Designing a nanobody against a pentatricopeptide repeat protein

The target was a pentatricopeptide repeat-containing protein from the plant group Pentapetalae, or possibly one domain of it. Its binding site consisted of helical surfaces and neighboring loops.

Target sequence: MVMKGLVPSVVTYNLLINGWCKNGDVDKAVTCLSRIVGEAREPNVITYTMLIGGLCNAGRIDDALMIWNNMAKIGCAPNRITFNTLVTGLCKCGRTAEAVVYLREMEEKGMKPEIPVYSAVMCALISKLNLPNAT

Starting nanobody sequence: QVQLQESGGGLVQAGGSLRLSCAASGRTFSNYRMGWFRQAPGTEREFVAAILWSNGRAYYADSVKGRFTISIDKAKNTVYLQMNSLKPEDTAVYYCAAEDLSSRLPLYQYWGQGTQVTVSS

Numbering runs sequentially along each chain and follows no antibody scheme. At the start, the binder's CDR3 loop lay against the target's helical residues V30, L33, D63, M66, I67 and N70. CDR1 and CDR2 met the target between V37 and E42, where a helix runs into a loop, and the framework reached target E42, K73 and I74.

All structures and binding outcomes here are predictions, with no experimental measurements behind them. Each step made substitutions in the binder and was compared with the running best, initially the starting design.

1. The substitutions L105Q, P106F and L107I were made together in CDR3. L105 had rested on target V30, D63, M66 and I67, P106 on V30 and L33, and L107 on M66, I67 and N70. With these changes, affinity was predicted to fall sharply, and the starting design was retained. The variant could not be placed reliably on the target. A polar glutamine may have suited the hydrophobic patch poorly, or losing proline may have reshaped the loop, but no single substitution could be blamed.

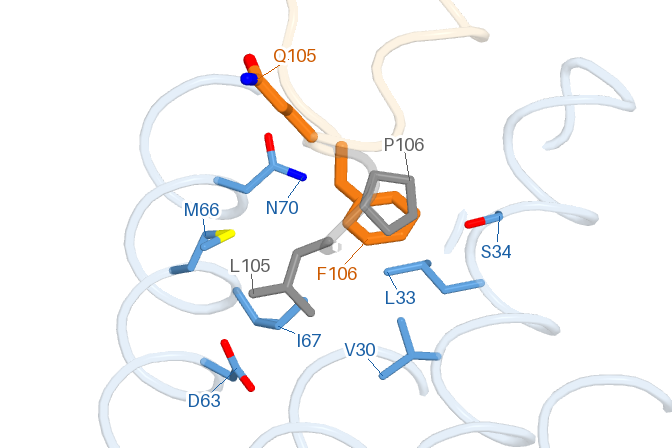
P106F and L105Q near target V30, L33, M66 and I67, with old side chains gray, new ones orange and target residues blue. The close-ups each come from a single predicted structure, whose polar contacts are dashed; the discussion ignores those that don't recur across predictions.

2. Y108N replaced a CDR3 tyrosine whose backbone had hydrogen-bonded to target N70. When it was modeled, the complex was strongly destabilized, and the substitution was dropped. No dependable binding arrangement emerged. The contacts did not explain this, since asparagine has the same backbone, though the ring may have supported the loop's shape.

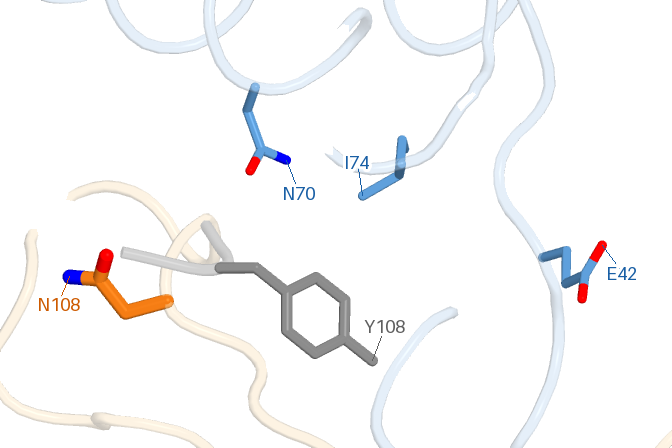
Y108N with target E42, N70 and I74.

3. This step combined L101I, R104D and L105Y in CDR3. L101 had made no lasting contact, R104 had formed a salt bridge with target D63 while lying near the positive R60, and L105 had touched target V30, D63, M66 and I67. The predicted binding verdict was very unfavorable, so the starting design stayed. The new contacts were too uncertain to describe. Aspartate may have repelled target D63, or tyrosine may have crowded the leucine's space, but these effects were not separated.

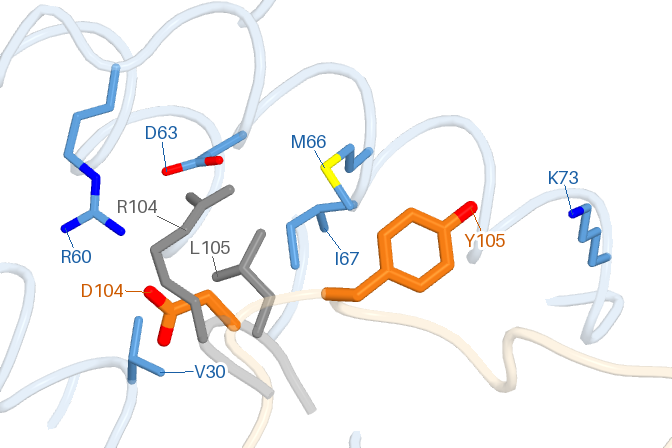
L105Y and R104D, laid onto the earlier design's pose, with target V30, R60, D63, M66 and I67.

4. L52I and A58T in CDR2 were paired with Q109D in CDR3. None of the old residues had touched the target consistently. Affinity was predicted to increase, and this variant became the running best. I52 now lay against target G38 and A40, T58 grazed A40, and D109 had no regular partner. Elsewhere, binder R33 gained a hydrogen bond to the backbone of target R41, while binder Y59 and E99 reached target R41 and V37, respectively. A closer fit around the target loop probably helped, although the credit belonged to the three substitutions as a group.

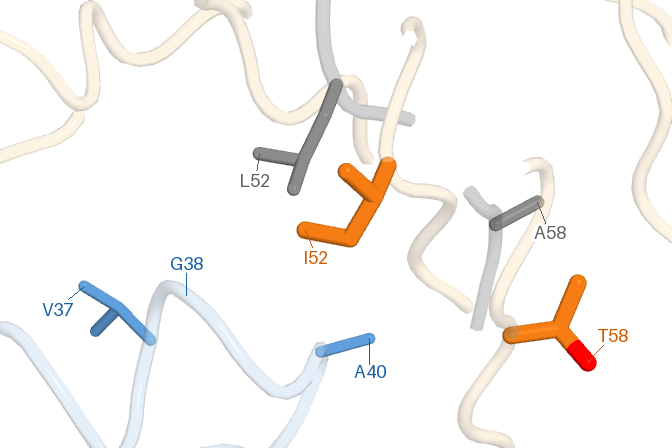
L52I and A58T with target V37, G38 and A40.

5. S102N altered a CDR3 serine that had no persistent target contact. In the model, the complex was essentially unaffected, and serine was kept. Asparagine found no partner either, which likely explained why exchanging these polar residues mattered little.

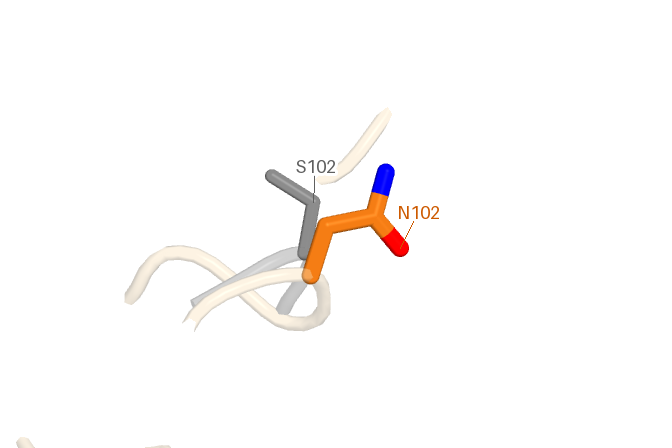
S102N, with no target residue near enough to be drawn.

6. R33I changed a CDR1 arginine that had leaned on target V37, hydrogen-bonded to the R41 backbone and formed a salt bridge with E42. For this substitution, the computed verdict on binding was strongly unfavorable, and arginine stayed. The variant had no well-defined position on the target. Isoleucine offers hydrophobic surface but neither a charge nor a side-chain hydrogen bond donor, so losing the polar contacts was the likely cause.

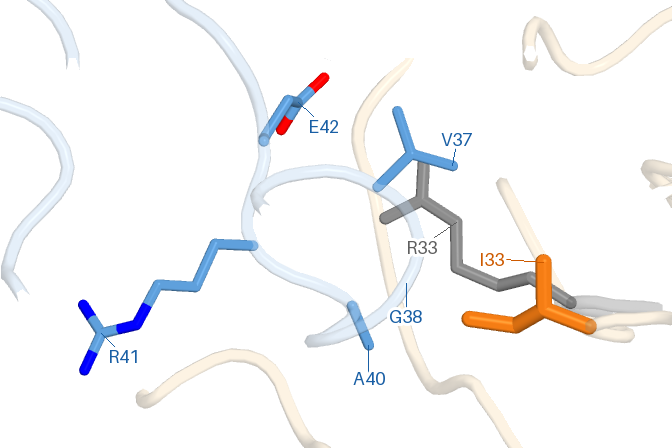
R33I with target V37, R41 and E42.

7. L107D put an acid in place of the CDR3 leucine that, in the running best, had touched target M66 and N70. Affinity was expected to decrease, so leucine was retained. D107 formed a salt bridge with target K73. Binder R33 also gained packing and a hydrogen bond with target A40, the latter to its backbone, and the backbone of binder Y108 bonded to target K73. These additions apparently did not repay the lost leucine packing, perhaps because stripping water from a carboxylate is costly.

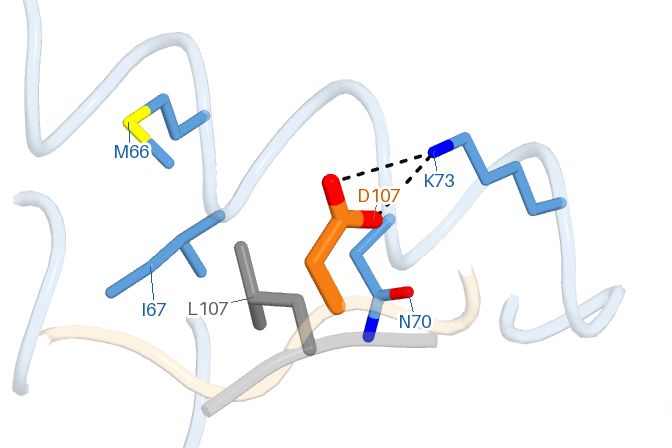
L107D with target M66, I67, N70 and K73.

8. R104H replaced the CDR3 arginine that had paired with target D63 near target R60. When it was modeled, the complex was about as stable as before, and the running best was unchanged. Histidine hydrogen-bonded to D63. Giving up the salt bridge may have been balanced by relief from the repulsion with R60.

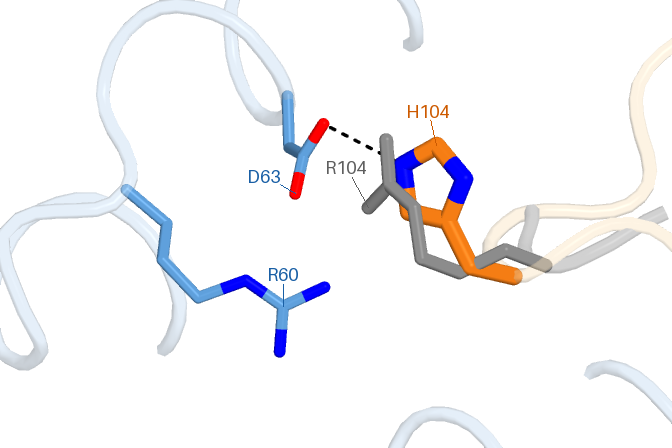
R104H with target R60 and D63.

9. T58F introduced an aromatic ring in CDR2, where threonine had only brushed target A40. The predicted binding verdict was neutral, and threonine was kept. Phenylalanine made the same marginal contact, suggesting that its extra bulk lay mostly outside the interface.

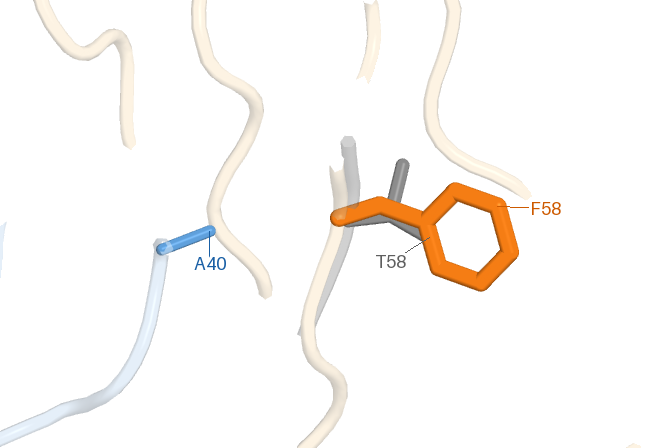
T58F with target A40.

10. R33Q placed a neutral, polar side chain in CDR1, where arginine had engaged target V37, the R41 backbone and E42. Affinity was predicted to drop steeply, and the substitution was rejected. No trustworthy placement of the binder was found. Glutamine can donate hydrogen bonds but is shorter and uncharged. Together with R33I, this suggested that the position needed arginine's charge, its reach, or both.

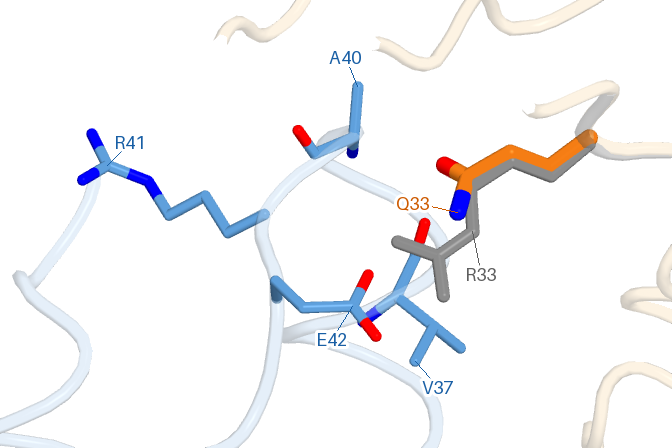
R33Q, laid onto the earlier design's pose, with target V37, A40, R41 and E42.

11. Y59L exchanged a CDR2 tyrosine that had lain across target A40, R41 and E42. The modeled complex was stabilized, and Y59L joined the running best. Leucine touched the same three residues. Binder R33 gained a hydrogen bond to the backbone of target V37, while binder F47 lost contact with target E42. The smaller side chain may have let the target loop settle more favorably around R33.

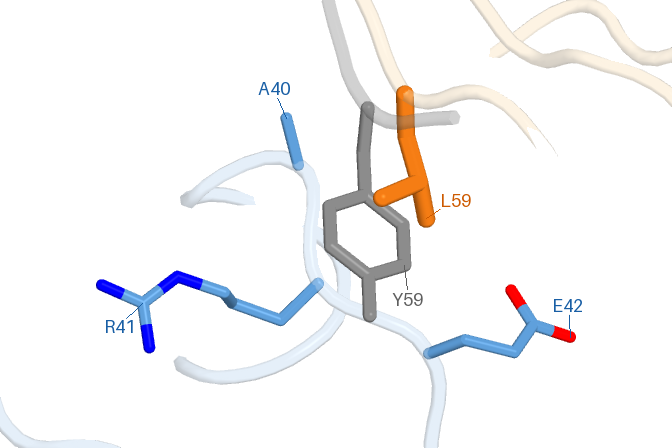
Y59L with target A40, R41 and E42.

12. L59E in CDR2 was combined with R104H and L107Y in CDR3. L59 had covered target A40, R41 and E42, R104 had paired with target D63, and L107 had met target M66, I67 and N70. The computed binding verdict was very unfavorable, and none was carried forward. The model gave no reliable view of the new interface. Since R104H alone had been neutral in an earlier design, likelier causes were glutamate repelling target E42 or tyrosine crowding the helix, though neither was tested alone.

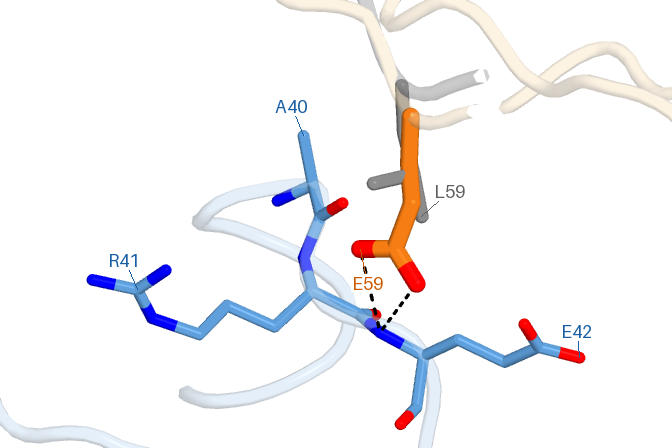
L59E with target A40, R41 and E42.

13. R57K changed a CDR2 arginine that had rested on target E39, hydrogen-bonded to its backbone and sat near the positive target R41. Affinity was predicted to stay about the same, so arginine remained. Lysine lay against target A40 instead. The lost hydrogen bond may have contributed little, or been offset by reduced repulsion.

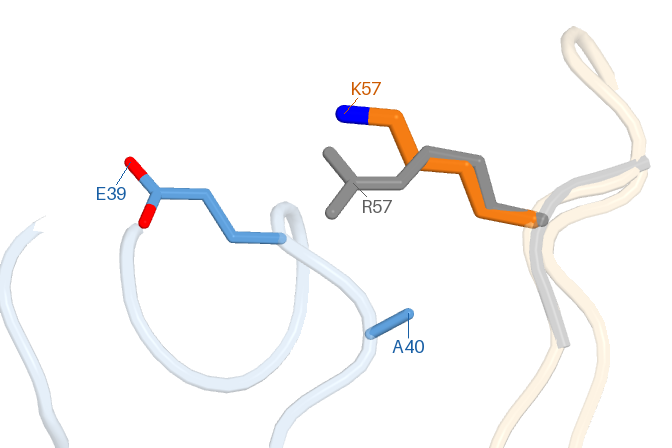
R57K with target E39 and A40.

14. E99L replaced a CDR3 glutamate that had touched target V37. When it was modeled, the complex became more stable, and the variant became the running best. Leucine kept the V37 contact, and binder F47 regained its contact with target E42. A hydrocarbon side chain probably suited the nonpolar valine better than a charged one had.

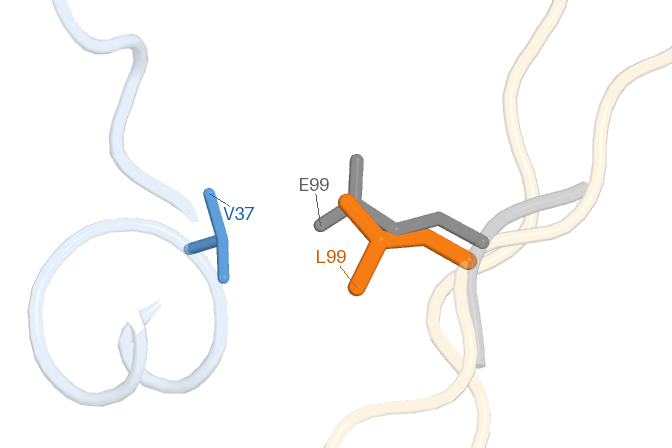
E99L with target V37.

15. R104K, L105A and P106Y were made together in CDR3. R104 had paired with target D63, L105 had touched target V30, D63, M66 and I67, and P106 had lain on target L33, S34 and V37. The predicted binding verdict was strongly unfavorable, and the running best stood. K104 only grazed target V30, A105 scarcely reached M66, and Y106 rested on V30, L33 and S34. Binder L107 lost target I67, and binder Y108 lost its hydrogen bond to target N70. Reduced packing, the missing salt bridge and a shifted loop could all have contributed.

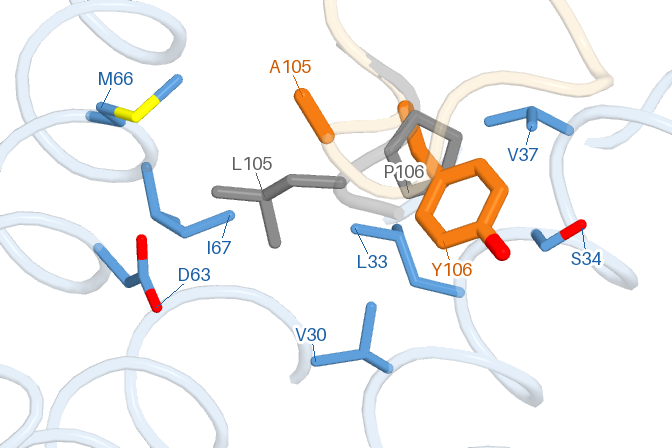
P106Y and L105A with target V30, L33, S34, M66 and I67.

The best design overall came from step 14 and carried L52I, A58T, Y59L, E99L and Q109D. It was predicted to bind far better than the starting nanobody, and its interface was modeled with confidence.

Final sequence: QVQLQESGGGLVQAGGSLRLSCAASGRTFSNYRMGWFRQAPGTEREFVAAIIWSNGRTLYADSVKGRFTISIDKAKNTVYLQMNSLKPEDTAVYYCAALDLSSRLPLYDYWGQGTQVTVSS

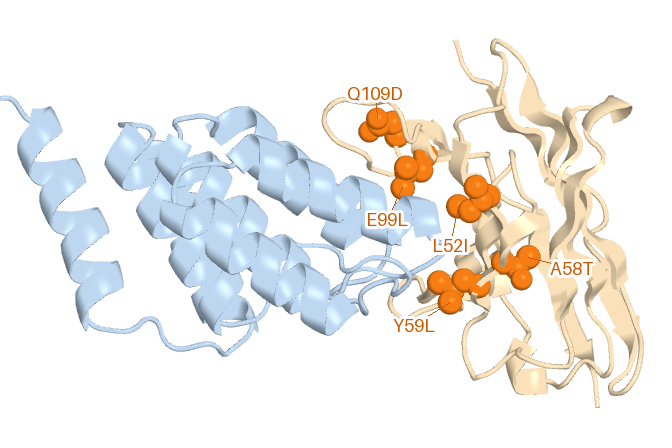
The whole final complex, with the target pale blue, the binder pale orange and side chains that differ from the start as orange spheres.

Around the target's V37 to E42 segment, the predictions favored arginine at binder position 33, pairing with E42 and hydrogen-bonding to the target backbone. They also favored medium-sized aliphatic side chains nearby: L59 against target A40 to E42, L99 against V37, and possibly I52 against G38 and A40.

On the helices, the favored binder kept L105, P106 and L107 against the largely hydrophobic surface of target V30, L33, M66 and I67, although 105 and 106 were never varied alone. It also kept Y108, and either arginine or histidine served at 104 as a partner for target D63. Binder F37, R45 and W111 contacted target K73 or I74 but went untested, while binder positions 57, 58 and 102 tolerated the substitutions tried.

The predictions argued against removing the binder's R33, replacing Y108 with a small polar residue, putting an acid at 107, or changing several residues from 104 to 107 at once.